# Exploring an antibody interface with an archaeal ArsR-type protein

The target is an HTH arsR-type domain-containing protein from a Candidatus Bathyarchaeota archaeon.

Target sequence: MYSLSRLTIYYKNFIYQKNLIYAMMLEINDEKELVRILKALANPIRIKIISYLSREPMCVYDLAKALKLSYPLTFLHVKILRDLGLIKEVRREESTKGLLPTRYYHASDFEITLSAENIRRIVEGGRNRNG

Starting antibody Fv, with heavy (H:) and light (L:) chains each numbered sequentially: VH: EVQLQQSGPELVQPGASVKISCKTSGYTFTDNFIHWVKQSHGKSLEWIGGIVTDLGAASYKQSFKDKATLTVDKSSSTAYMELNSLTSEDSAVYYCATNSFHYWGQGTLVTVSA VL: DILLTQSPAILSVSPGERVSFSCRASQSINDELHWFQQRINGSPRLLIEYADTLASGIPSRFSGSGSGTDFTLTINSVESEDIADYYCQQFGGESITFGSGTKLEIK

A model of the two together, with the target as the first chain:
Amino acid sequence: MYSLSRLTIYYKNFIYQKNLIYAMMLEINDEKELVRILKALANPIRIKIISYLSREPMCVYDLAKALKLSYPLTFLHVKILRDLGLIKEVRREESTKGLLPTRYYHASDFEITLSAENIRRIVEGGRNRNG
Amino acid sequence: EVQLQQSGPELVQPGASVKISCKTSGYTFTDNFIHWVKQSHGKSLEWIGGIVTDLGAASYKQSFKDKATLTVDKSSSTAYMELNSLTSEDSAVYYCATNSFHYWGQGTLVTVSA
Amino acid sequence: DILLTQSPAILSVSPGERVSFSCRASQSINDELHWFQQRINGSPRLLIEYADTLASGIPSRFSGSGSGTDFTLTINSVESEDIADYYCQQFGGESITFGSGTKLEIK
Repeated sequence: MYSLSRLTIYYKNFIYQKNLIYAMMLEINDEKELVRILKALANPIRIKIISYLSREPMCVYDLAKALKLSYPLTFLHVKILRDLGLIKEVRREESTKGLLPTRYYHASDFEITLSAENIRRIVEGGRNRNG
Repeated sequence: EVQLQQSGPELVQPGASVKISCKTSGYTFTDNFIHWVKQSHGKSLEWIGGIVTDLGAASYKQSFKDKATLTVDKSSSTAYMELNSLTSEDSAVYYCATNSFHYWGQGTLVTVSA
Repeated sequence: DILLTQSPAILSVSPGERVSFSCRASQSINDELHWFQQRINGSPRLLIEYADTLASGIPSRFSGSGSGTDFTLTINSVESEDIADYYCQQFGGESITFGSGTKLEIK
């Protein structure tokens, strides 16, 4: 097998019973969503952003500095990942003097396993899945 | 060997629109970002906005949000900027540049007739 | 927007002289500043990236220094080919801004 034969599909967040912490997982439930996720991951800058954000929370400014990129470029990459749920906001810091708050992101807890079988299940399951 | 080749000069009337192209070569278009910059005669450079080339997401300086529209055509490795509702204040040279600003197009002169 | 103030507007020097260009930011931008040269009828050319790093293919007589709000571009020994306008650019804020430029002339 070239990868795990399962695609991680979650209905909603689940709760750690011991710690009452939500583990948020990416849900892929139809082929259009799969294509959007794959297109977002097919970029070395966005891969590096996910890697940085898997280790510690960072804001767009921190990421721009680490990647040696301008803020507007970094912001667009972060926005792409956030809008697809691949990263999430985990903290905000109030700016001094009433400026907009600084948002800190962390990589979402996701796992994607691709196989011909899982792709078929997504296409077919999208029509009949829970609803 | 990276080159950004812009479309030629434009002479247009007030109220019209113009679409400037920026064709890239020697550069992996889908891995990058294209900046657009305005330079009015005798004035400094002014950043208009930029676009992520793989997914077409664009960001604009606030003053250009209603003036400029950035798009890309991945099949031709070409970025575009459309300027609408042209006035004499839009007369300028317009540049495209790569994310790092190491490579710039040659500039496109837009002249809005009086 | 972060304002970049360049001074003076014009520098007049003799060949071989050392010259310095000043750029001041309205708020801290750490090292997120580039310097560009623009010769007459030319496109901008990146000289210095990240305040102090010489761009590829740029002669070593060019150097940059500073961080935070005060930045300097220096030409150690001016050559006739250095006649141009010089711009600083910041990319540390939410949008990119350029300074008003300094014109370098030969006396």

All structures and mutation effects here come from computer predictions, not measurements.

## 1. Could H:N99W give the binder a tighter hold on the target?

No, the predicted hold is far looser. H:Asn99 in CDR-H3 rests against target Leu73, and with tryptophan there the antibody has no reliable placement. The bulky ring may simply not fit, so the starting sequence remains the working design.

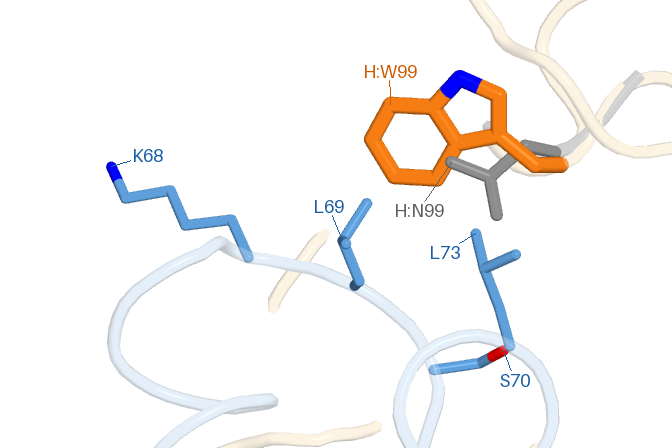
H:N99W overlaid on the earlier pose near target Lys68, Leu69, Ser70 and Leu73, with the old side chain gray, the new one orange and target residues blue. In every panel, a dashed line is a polar contact in that particular model; the description keeps to bonds found in a majority of the models.

## 2. Is the H:D31P, H:G50P, L:Y50R mutant worse at binding than the working design?

Yes, it is predicted to be much worse. H:Asp31 and H:Gly50 only graze target Asn43 and Leu76, respectively, while L:Tyr50 hydrogen-bonds to the backbone of target Lys68. The mutant's placement is uncertain. Prolines could distort the heavy-chain loops, and arginine brings positive charge toward a lysine, but these effects cannot be separated.

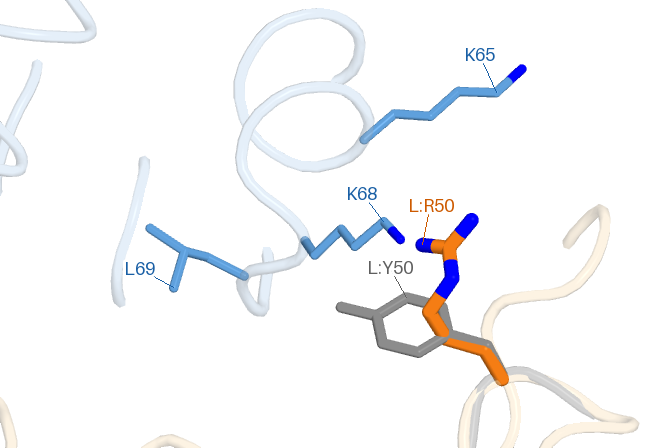
L:Y50R overlaid on the earlier pose beside target Lys65, Lys68 and Leu69.

## 3. Would you expect L:Y50L to help this binder engage the target?

No, it is expected to hinder engagement. Leucine at this CDR-L2 position cannot reproduce tyrosine's hydrogen bond to target Lys68, and no dependable pose emerges. Losing that bond may contribute, so tyrosine stays.

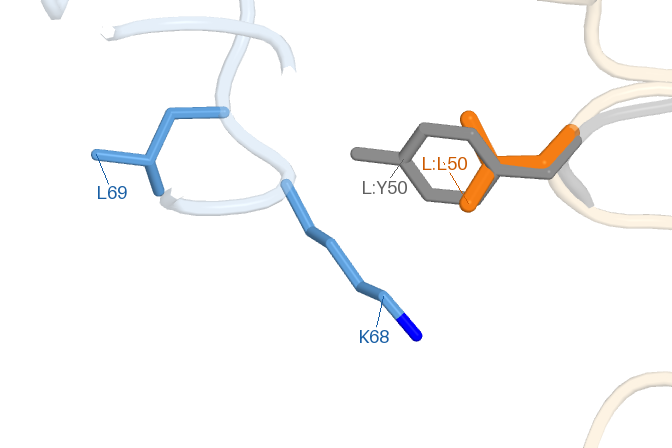
L:Y50L overlaid on the earlier pose beside target Lys68 and Leu69.

## 4. Is binding diminished in the H:L55M mutant?

No, predicted binding is enhanced. H:Leu55 in CDR-H2 lies against target Lys39 and Ile80. Methionine keeps both contacts and adds Ala40 and Arg46, suggesting that its longer, flexible side chain follows this helical surface better. The mutation joins the working design.

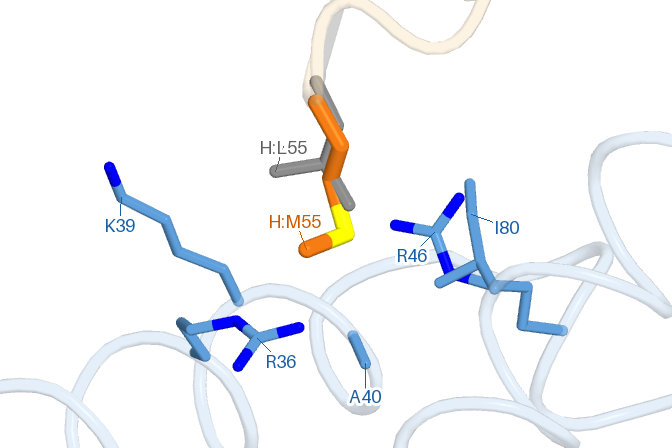
H:L55M among target Arg36, Lys39, Ala40, Arg46 and Ile80.

## 5. Do H:D54G and L:D31W leave binding affinity intact?

No, predicted affinity drops sharply. H:Asp54 in CDR-H2 hydrogen-bonds to target Asn43 and forms a salt bridge with Arg46, while L:Asp31 in CDR-L1 pairs with target Lys65. Neither replacement carries a negative charge, and the mutant finds no convincing pose. Either loss could be responsible.

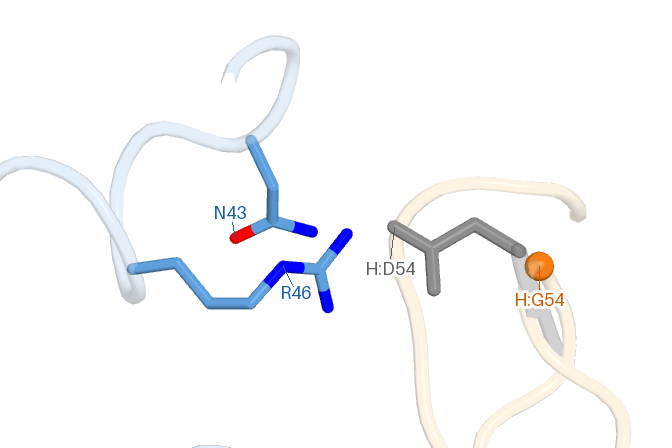
H:D54G overlaid on the earlier pose near target Asn43 and Arg46.

## 6. Could H:F33Q, H:A57V and L:I96V tighten the hold?

No, the modelled hold is looser. H:Phe33 in CDR-H1 covers target Leu73 and Leu76, but glutamine reaches only Leu73. The valines preserve their predecessors' contacts, H:Val57 with target Ile80 and L:Val96 with target Pro72.

New contacts appear between H:Val52 and target Ile80, and between L:Glu32 and target Tyr61, without rescuing the mutant. Reduced coverage of the leucines is a plausible cause, though not an isolated one.

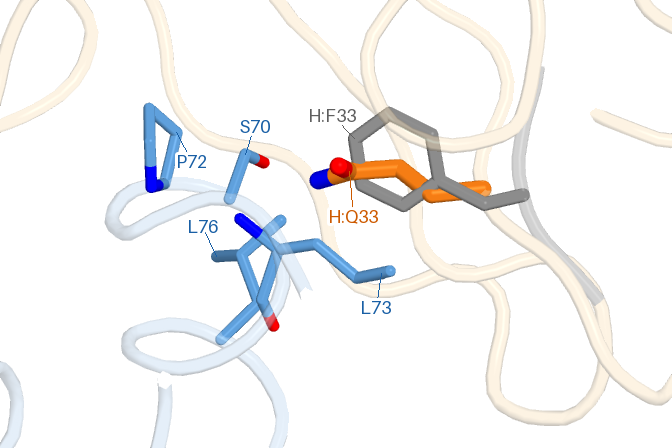
H:F33Q near target Ser70, Pro72, Leu73 and Leu76.

## 7. Is the L:F91Y mutant worse at binding than the working design?

No, it is predicted to be about equivalent. Both rings sit against target Ser70 from CDR-L3, and tyrosine also meets Leu69. The extra contact brings no evident benefit, so phenylalanine stays.

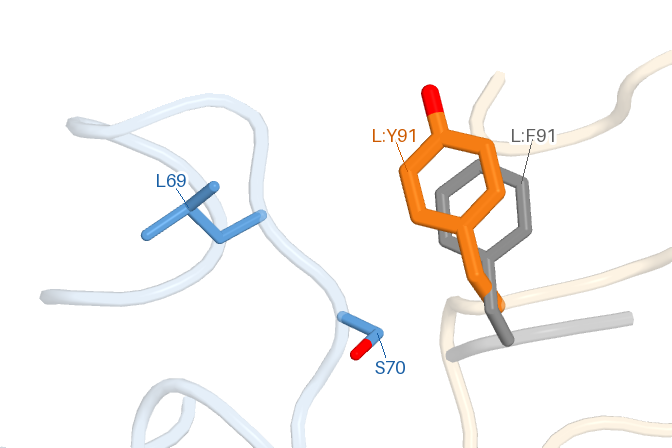
L:F91Y beside target Leu69 and Ser70.

## 8. Would you expect H:D54A to help engagement?

No, it should hinder engagement severely, according to the prediction. Alanine can form neither aspartate's hydrogen bond to target Asn43 nor its salt bridge with Arg46, and the pose becomes unreliable. With just one residue changed, this is good evidence that the carboxylate anchors the interface.

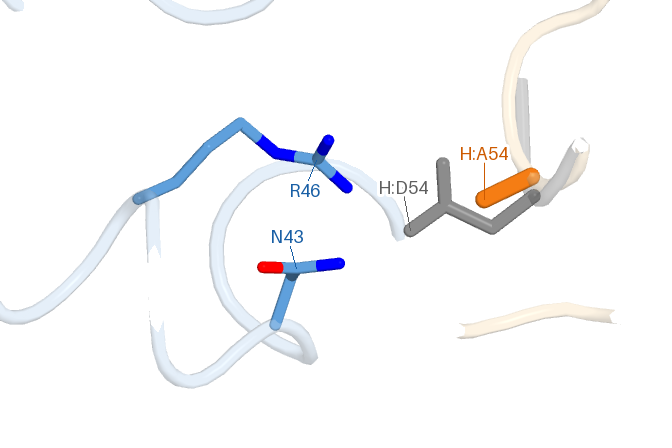
H:D54A overlaid on the earlier pose near target Asn43 and Arg46.

## 9. Is binding diminished in the L:N30D, L:Y50S mutant?

No, computed binding is essentially undiminished. L:Asn30 only brushes target Lys65, whereas aspartate forms a salt bridge with it. Meanwhile, L:Ser50 gives up tyrosine's hydrogen bond and packing with target Lys68. Elsewhere, H:Val52 picks up target His77 and L:Ile96 picks up target Ser70.

Gains may offset losses, and L:Tyr50 is evidently replaceable in this setting. Neither mutation is kept.

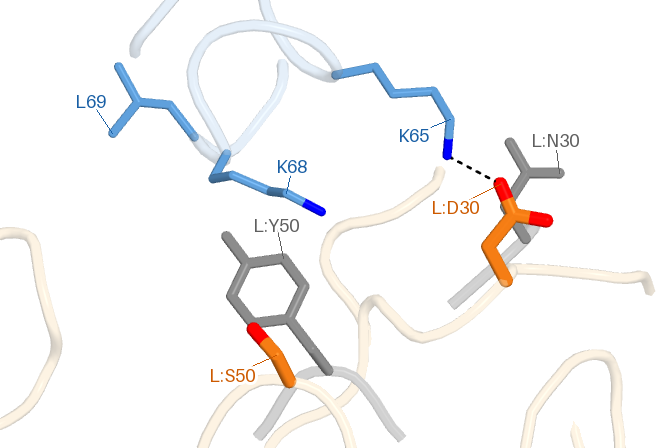
L:N30D and L:Y50S with target Lys65, Lys68 and Leu69.

## 10. Does L:N30T leave binding affinity intact?

Predicted affinity actually increases. Like asparagine, threonine at this CDR-L1 position makes only glancing contact with target Lys65, so the contacts do not explain the gain. The mutation is carried forward.

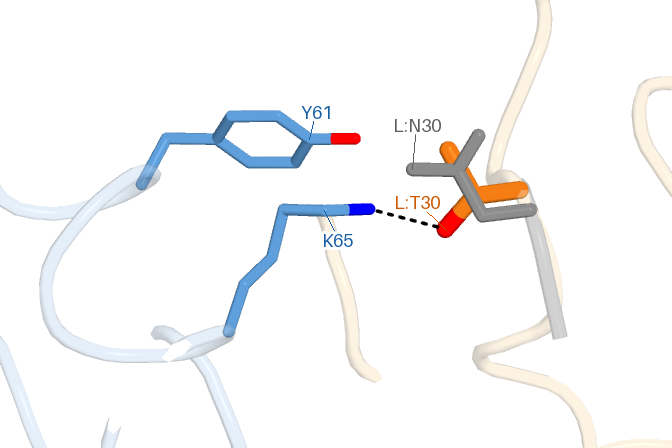
L:N30T near target Tyr61 and Lys65.

## 11. Could H:F33Y and L:G92Q give the binder a tighter hold?

Yes, the predicted hold is tighter. H:Tyr33 preserves the aromatic contact with target Leu73 and Leu76. In CDR-L3, L:Gly92 only skims target Tyr61 and Tyr71, while glutamine supplies a side chain that settles against Tyr61. That packing may help, but the credit cannot be divided. Both mutations enter the working design.

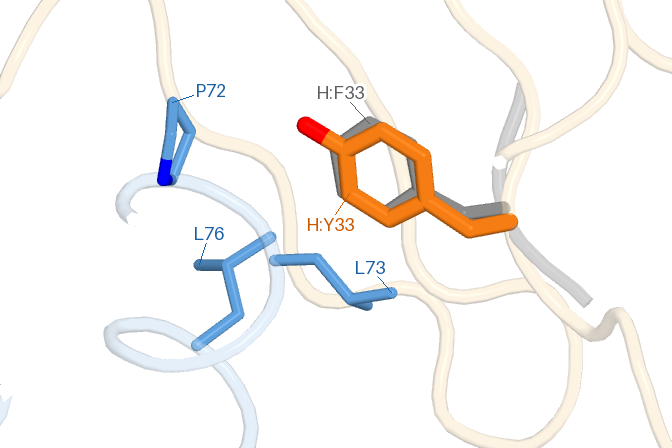
H:F33Y beside target Pro72, Leu73 and Leu76.

## 12. Is the L:Y50F, L:G93D, L:I96T mutant worse at binding than the working design?

Yes, its computed binding is far worse. L:Phe50 still leans on target Lys68 but lacks the hydroxyl for the hydrogen bond. L:Asp93, like the glycine before it, hardly meets target Tyr71 and Pro72. Smaller, more polar L:Thr96 loses most of isoleucine's contact with Pro72.

A new salt bridge from L:Glu32 to target Lys65 does not make up the difference. The lost bond, weaker packing or reduced loop flexibility could each contribute.

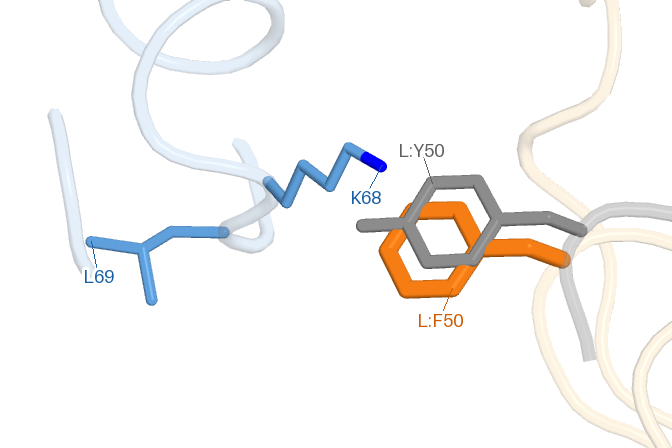
L:Y50F beside target Lys68 and Leu69.

## 13. Would you expect H:H35S, H:V52L and H:S100N to help engagement?

Yes, the prediction says they should help. H:Val52 in CDR-H2 contacts target Leu76 and His77, and the longer leucine also reaches Leu73. H:Ser35 drops histidine's faint contact with target Ser70, and neither serine nor asparagine at H:100 touches the target consistently. Fuller hydrophobic packing is a reasonable explanation, although H:V52L is not tested alone. All three are kept.

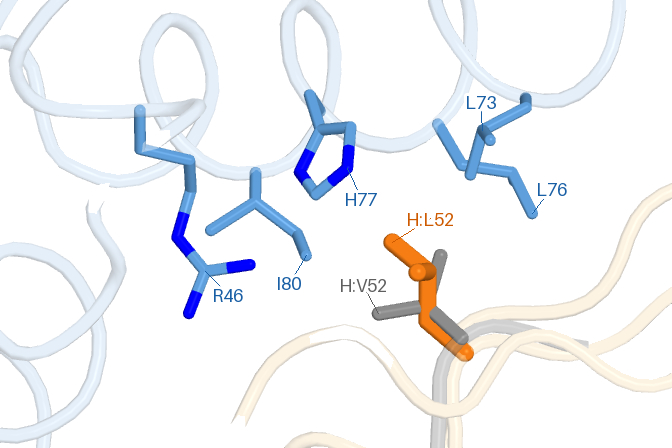
H:V52L among target Arg46, Leu73, Leu76, His77 and Ile80.

## 14. Is binding diminished in the H:T30W, H:Y33D, H:D54H mutant?

Yes, predicted binding is greatly diminished. H:Thr30 packs against target Pro44 and hydrogen-bonds through backbone to Asn43, whereas tryptophan makes no lasting contact. H:Asp33 puts a charge where tyrosine covered two target leucines and only grazes Leu73.

H:His54 rests against target Lys39 in place of aspartate's bonds to Asn43 and Arg46, and H:Met55 loses target Ala40. The result fits the earlier cost of removing H:Asp54, though all three mutations may contribute. None is kept.

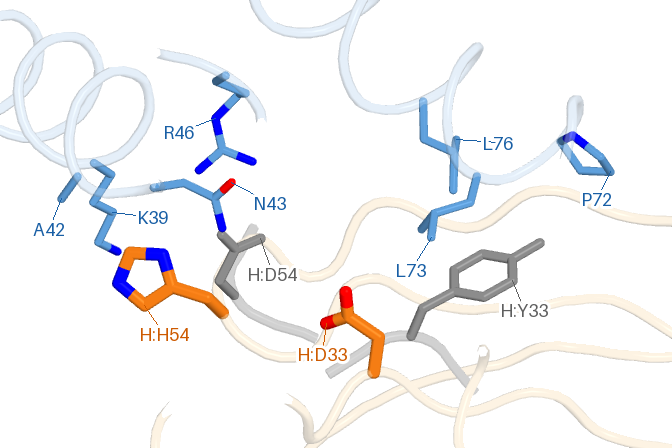
H:D54H and H:Y33D near target Lys39, Asn43, Arg46, Leu73 and Leu76.

## The resulting design

The best design is mutant 13, which combines H:F33Y, H:H35S, H:V52L, H:L55M, H:S100N, L:N30T and L:G92Q. It is predicted to bind far better than the starting antibody, with a confidently modelled interface.

Final sequence: VH: EVQLQQSGPELVQPGASVKISCKTSGYTFTDNYISWVKQSHGKSLEWIGGILTDMGAASYKQSFKDKATLTVDKSSSTAYMELNSLTSEDSAVYYCATNNFHYWGQGTLVTVSA VL: DILLTQSPAILSVSPGERVSFSCRASQSITDELHWFQQRINGSPRLLIEYADTLASGIPSRFSGSGSGTDFTLTINSVESEDIADYYCQQFQGESITFGSGTKLEIK

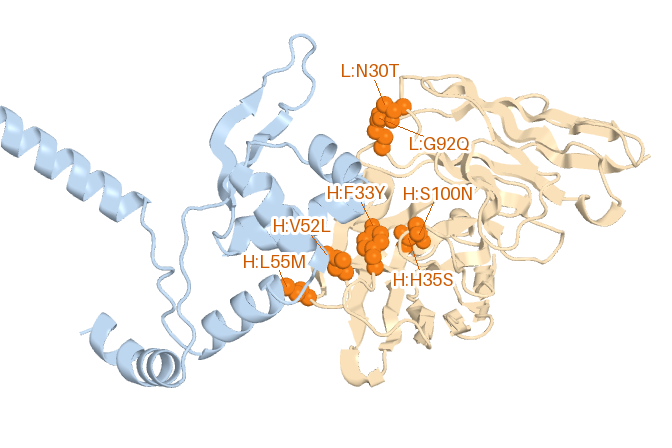
The final complex, with the target pale blue, the binder pale orange and side chains that differ from the start shown as orange spheres.

## What this target wants from a binder

The predictions favor aspartate at H:54 to pair with target Asn43 and Arg46, supported by H:Thr30 at Asn43 and Pro44. For the helical patch of target Leu73, Leu76, His77 and Ile80, they favor an aromatic ring at H:33 and leucine at H:52, with methionine at H:55 extending to Lys39 and Ala40.

In the light chain, the favored arrangement has L:Tyr50 bonding to the target's Lys68 backbone, phenylalanine or tyrosine at L:91 against Ser70, and L:Gln92 against Tyr61. L:Ile96 and H:Trp47 provide hydrophobic contact with target Pro72. Threonine is preferred at L:30 for reasons that remain unclear.

The clearest changes to avoid are removing the H:54 carboxylate, placing tryptophan at H:99 and placing leucine at L:50. Glutamine or aspartate at H:33, smaller residues at L:96 and prolines at H:31 and H:50 also appear only in mutants predicted to bind worse, but always alongside other mutations.